A glycine, the one residue with no side chain, lies in a loop of the bacterial SMc04008-like domain-containing protein, just past a helix rich in acidic residues. This protein is our target, and the binder is a 112-residue nanobody.

Target sequence: MAEIDDATRTAIEAATFRRLVEHLQGRTDVQNIELMELAGFCRNCLSKWYRAAAAERGVELELDEVREDVYGMPYADWKAKFQTGPKIDLPPKDA

Starting nanobody: EVQLVESGGGLVQAGGSLRLSCVASGIPVSEYFLAWYRQPPGNERDWVATILRENIHYADSVKGRFTVSRDNAKNTLYLQMNSLEPEDTATYYCWDRWNRIWGQGTLVTVSS

Numbering runs sequentially along each chain, not by an antibody scheme. The glycine is the target's Gly72. Each step mutates the template, meaning the best design so far, and is compared with it. All structures and outcomes here come from computation, not measurement.

## Step 1: R53K

The binder's Arg53, in CDR2, rests against the target's Glu22 and forms a salt bridge with it. With R53K, binding is expected to stay level with the template. Lysine keeps both contacts, so either positive side chain seems to serve. The template is unchanged.

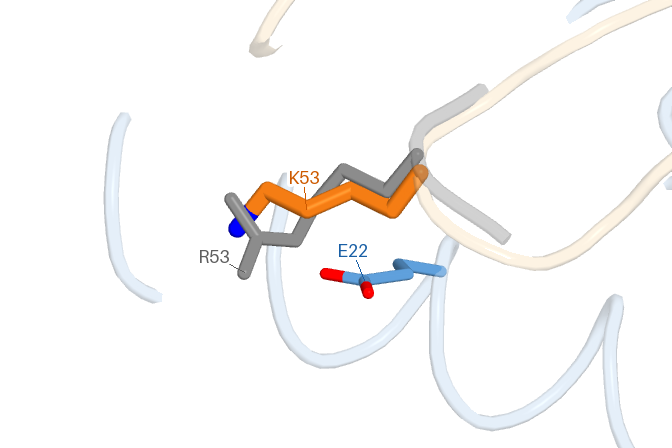
R53K beside the target's Glu22, with the old side chain gray, the new one orange and target residues blue. Throughout, dashed lines are the polar contacts of just the one model drawn; a bond that most other predictions lack is treated as absent in the text.

## Step 2: N55D

Asn55, also in the binder's CDR2, hydrogen-bonds to the backbone of the target's Glu22 and leans on Gln25. N55D produces much looser predicted binding and is dropped. No reliable pose emerges. Aspartate cannot donate a hydrogen bond as the amide can, and it brings negative charge near Glu22; either could be responsible.

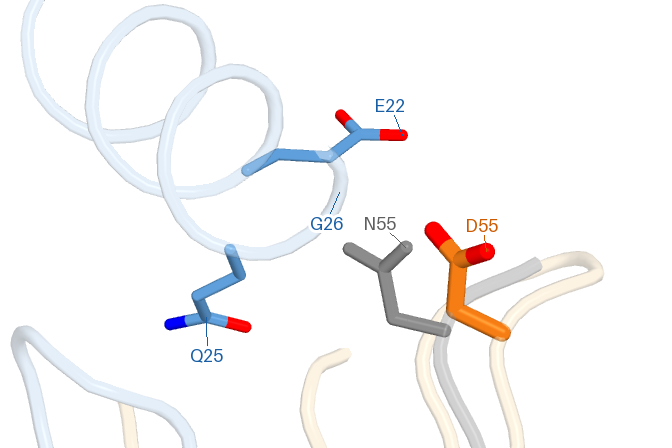
N55D with the target's Glu22, Gln25 and Gly26.

## Step 3: W98R

In CDR3, the binder's Trp98 lies against the target's Arg18. The W98R variant is predicted to be a far weaker binder, so tryptophan stays. The model cannot place this variant with confidence. An aromatic face suits an arginine neighbor, whereas a second positive charge probably repels it.

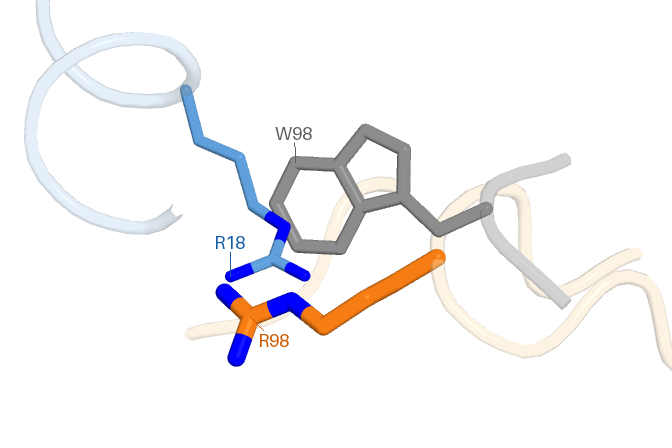
W98R next to the target's Arg18.

## Step 4: Y58H

The binder's Tyr58, in CDR2, hydrogen-bonds through its backbone to the target's Lys81. If Y58H is introduced, computed binding stays about the same. The bond persists, as one would expect of a main-chain contact. The template keeps tyrosine.

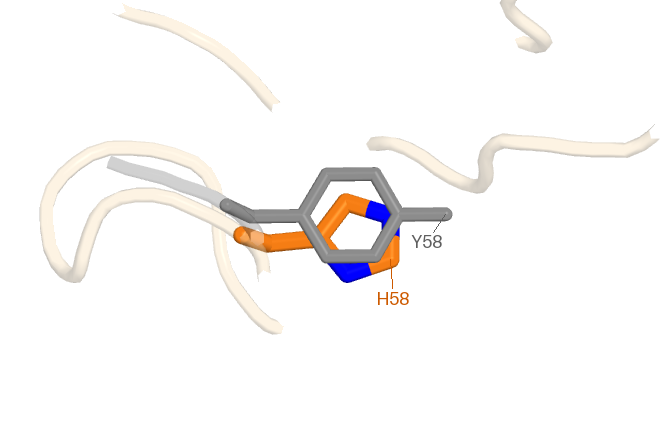
Y58H, with no target residue near enough to draw.

## Step 5: W98Y

We return to the binder's Trp98 and its contact with the target's Arg18. With W98Y, predicted binding stays where it was. Tyrosine also lies against Arg18, which, together with step 3, suggests that an aromatic ring matters more than its exact size. Tryptophan remains.

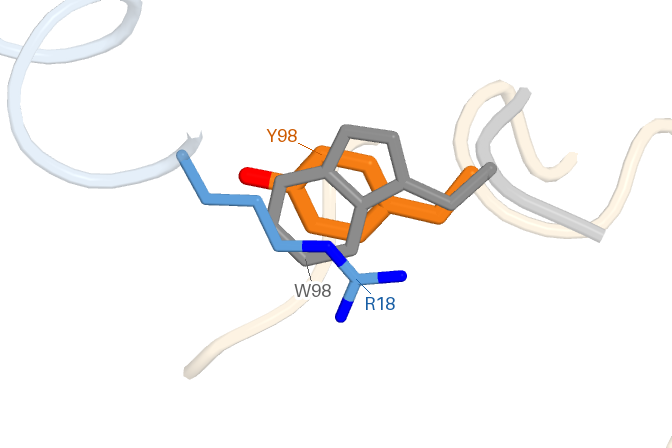
W98Y next to the target's Arg18.

## Step 6: L52Y and R100T

The binder's Leu52 (CDR2) touches the target's Glu22, while its Arg100 (CDR3) makes a salt bridge with Asp69. Once L52Y and R100T are made, binding is expected to decrease, and neither is kept. The pose is uncertain. Tyrosine may crowd the helix and threonine cannot form the salt bridge, but their effects cannot be separated.

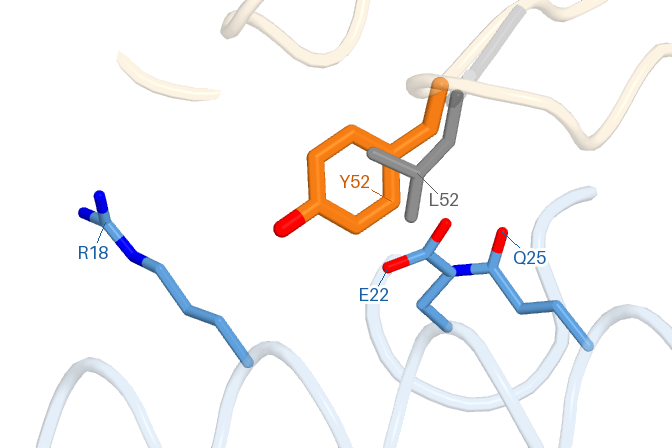
L52Y with the target's Arg18, Glu22 and Gln25.

## Step 7: R53N

R53N puts a neutral amide in place of the binder arginine that pairs with the target's Glu22. It produces roughly equivalent predicted binding and is not adopted. Asparagine still touches Glu22, now with a hydrogen bond, so the salt bridge appears dispensable. Elsewhere, the binder's Arg97 loses its hydrogen bond to the target's Glu65 backbone.

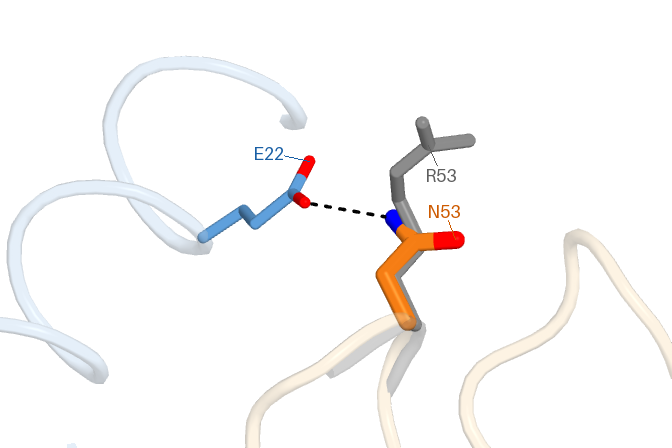
R53N beside the target's Glu22.

## Step 8: T50M

The binder's Thr50, in CDR2, sits against the target's Gly72 and hydrogen-bonds to its backbone. The T50M variant is modelled as binding about as well as the template, which stands. Methionine gives up the bond but still covers the glycine, so close contact may be enough here.

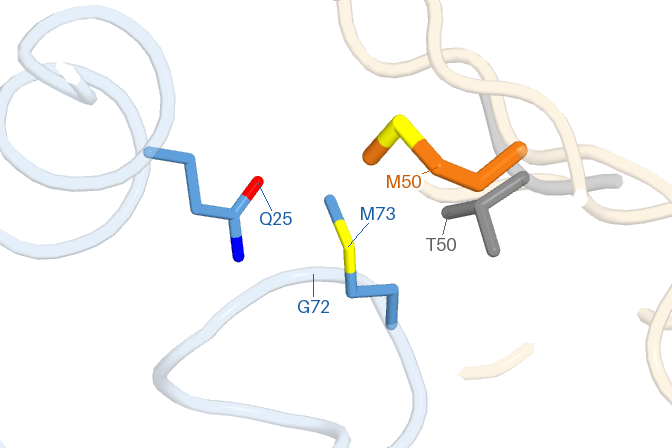
T50M with the target's Gln25, Gly72 and Met73.

## Step 9: L52V and N55A

These mutations shorten two binder side chains: Leu52, which touches the target's Glu22, and Asn55, which contacts the Glu22 backbone and Gln25. If both are introduced, binding is predicted to weaken sharply, so they are discarded. No dependable pose is found. CDR2 may lose its hold on this helix, though neither mutation can be blamed individually.

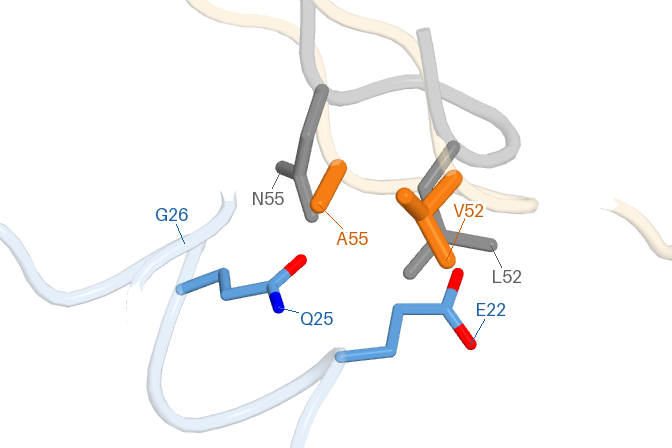
N55A and L52V with the target's Glu22, Gln25 and Gly26.

## Step 10: H57F

The binder's His57, in CDR2, touches the target's Met73. With H57F, predicted binding gets better, and this variant becomes the template. Phenylalanine reaches Gln25, Thr28 and Gly72 as well as Met73, and the binder's Asn55 gains a hydrogen bond to Gln25. The larger, nonpolar ring probably fills the space between helix and loop more fully.

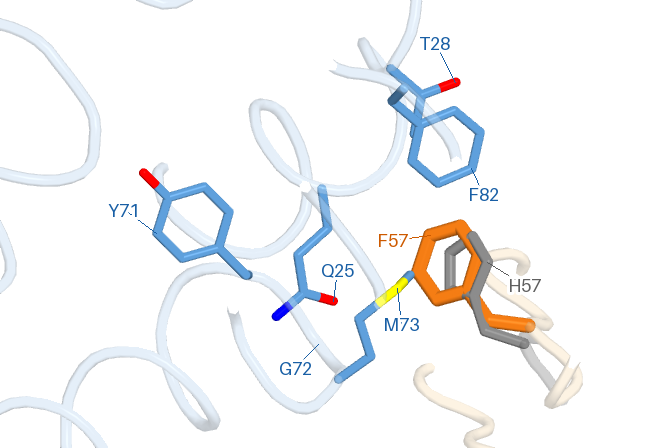
H57F among the target's Gln25, Thr28, Tyr71, Gly72, Met73 and Phe82.

## Step 11: F33N

In CDR1, the binder's Phe33 rests on the target's Asp69 and Gly72. Once F33N is made, binding is expected to increase, and the mutation joins H57F in the template.

Asparagine hydrogen-bonds to the Asp69 backbone. The binder's Tyr32 now bonds to the target's Arg18, Trp98 reaches Val21, and Arg97 settles on Gly72 while losing its salt bridge to Asp69. A smaller polar side chain may let its neighbors approach more closely.

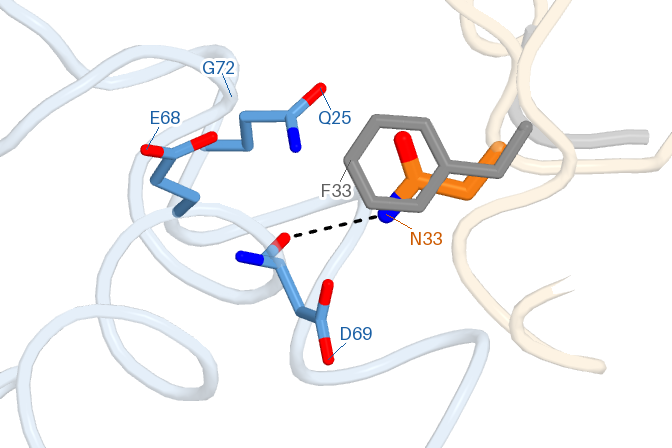
F33N with the target's Gln25, Glu68, Asp69 and Gly72.

## Step 12: Y58H

The binder's Tyr58 still has its backbone bond to the target's Lys81. Y58H, on this newer template, produces essentially equivalent computed binding. The bond again survives, apparently indifferent to the ring, and the template stays as it is.

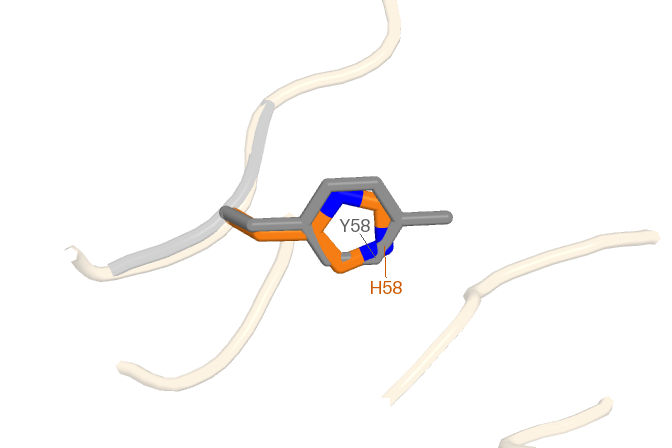
Y58H, with no target residue close enough to show.

## Step 13: N55S and R97K

The binder's Asn55 hydrogen-bonds to the target's Gln25 and Glu22 backbone. Its Arg97, in CDR3, forms a salt bridge with Glu68 and lies over Asp69 and Gly72. The variant with N55S and R97K is a much weaker binder in the prediction and is set aside.

Serine only grazes Gly26, while lysine contacts Asp69 and bonds to its backbone but misses Glu68. The binder's Leu52 leaves Glu22, Phe57 leaves Gln25, and Asn33 switches its bond from Asp69 to Gln25. The interface seems to shift, and either mutation could be the cause.

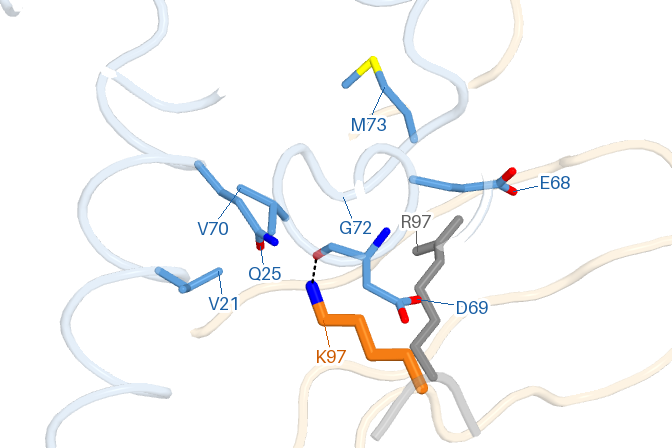
R97K with the target's Val21, Gln25, Glu68, Asp69, Val70, Gly72 and Met73.

## Step 14: F57W and R97D

The binder's Phe57 nestles among the target's Gln25, Thr28, Gly72 and Met73, and its Arg97 pairs with Glu68. If F57W and R97D are introduced, modelled binding falls steeply, so both are dropped. There is no trustworthy pose to inspect. Aspartate would likely be repelled by Glu68 and Asp69, and tryptophan may be too bulky, but neither is tested alone.

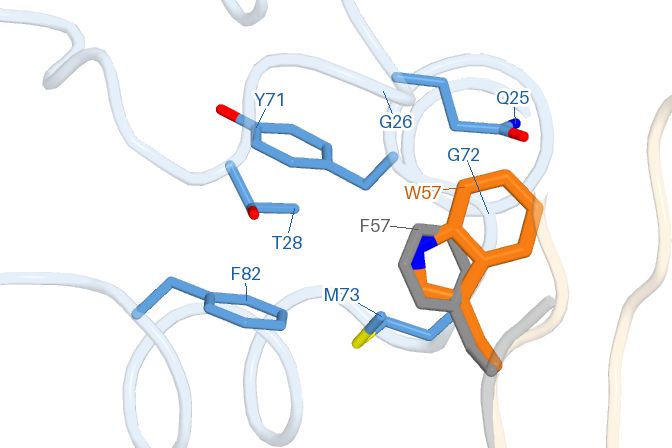
F57W overlaid on the template's pose, with the target's Gln25, Gly26, Thr28, Tyr71, Gly72, Met73 and Phe82.

## Step 15: R53K and Y58H

The binder's Arg53 pairs with the target's Glu22, but in this template it also lies near the like-charged Arg19. Tyr58 has its backbone bond to the target's Lys81. When R53K and Y58H are combined, predicted binding gets better, and both enter the template.

Lysine touches Glu22 without the salt bridge or the close approach to Arg19, and histidine keeps the backbone bond. Reduced repulsion may help, but each mutation was neutral alone, and the contacts do not fully explain the gain.

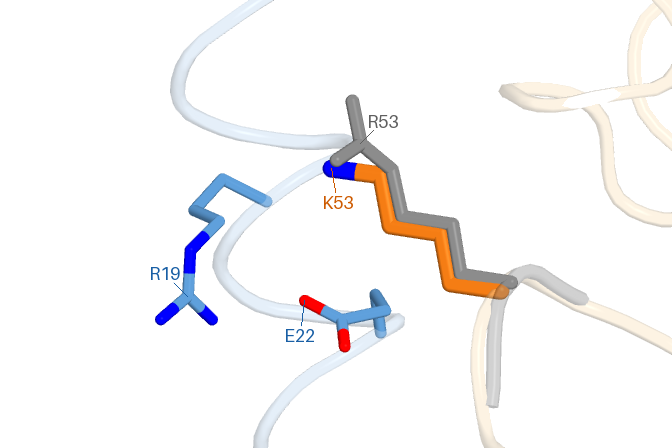
R53K with the target's Arg19 and Glu22.

## Step 16: N33Y

The binder's Asn33 hydrogen-bonds to the backbone of the target's Asp69. With N33Y, binding is expected to decrease, so asparagine stays.

Tyrosine bonds to Gln25 and the backbones of Glu68, Asp69 and Gly72, and the binder's Lys53 and Arg97 gain salt bridges. However, the binder's Tyr32 loses Arg18, Leu52 loses Gln25, and Phe57 loses Gly72. As with the original phenylalanine, a bulky ring may hold its neighbors away. More hydrogen bonds need not mean a better design.

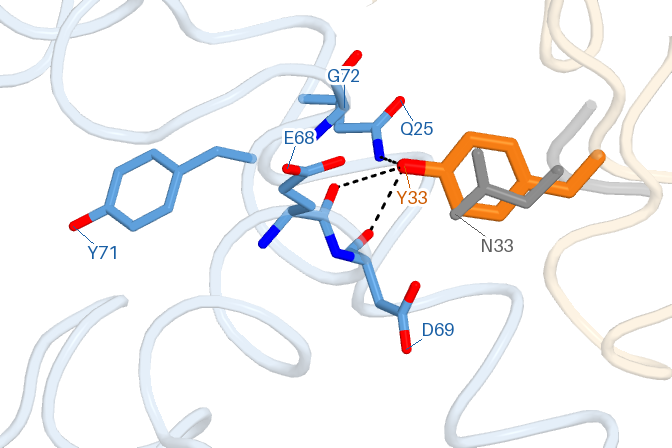
N33Y with the target's Gln25, Glu68, Asp69, Tyr71 and Gly72.

## What this target wants

The best design comes from step 15 and carries F33N, R53K, H57F and Y58H. Its modelled interface is confident, and it is predicted to bind far better than the starting nanobody.

Final sequence: EVQLVESGGGLVQAGGSLRLSCVASGIPVSEYNLAWYRQPPGNERDWVATILKENIFHADSVKGRFTVSRDNAKNTLYLQMNSLEPEDTATYYCWDRWNRIWGQGTLVTVSS

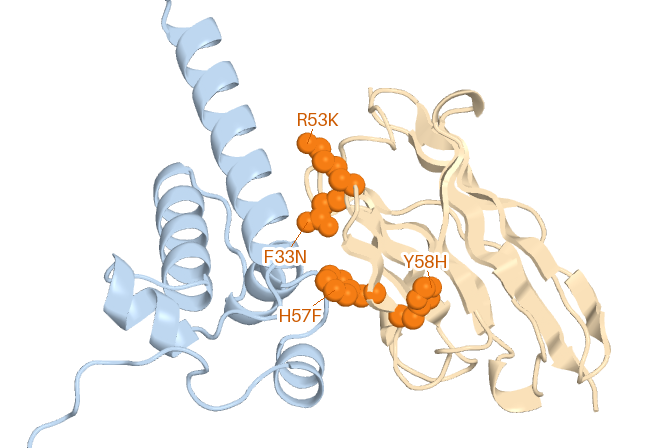
The final complex, with the target pale blue, the binder pale orange and mutated side chains as orange spheres.

The predictions favor phenylalanine at binder position 57, covering the target's Gly72 and Met73 and reaching Gln25, Thr28 and Phe82. They favor a small polar asparagine at 33 against the Asp69 backbone, asparagine at 55 against Glu22 and Gln25, and an aromatic ring at 98 against Arg18. Positions 50, 53 and 58 are more tolerant, though Lys53 and His58 do best together.

The binder's Leu52, Arg97 and Arg100 are worth retaining, the arginines facing the target's acidic Glu68 and Asp69, but they were changed only in double mutants. Its framework also contributes, untested: Tyr37 bonds to the target's Glu68, Trp47 lies on Met73 and Pro74, and Asp60 pairs with Lys81.

The predictions argue against bulky rings at binder position 33, negative charge at 55 and positive charge at 98. Less certainly, they also discourage shortening the side chain at 55 or making 97 acidic.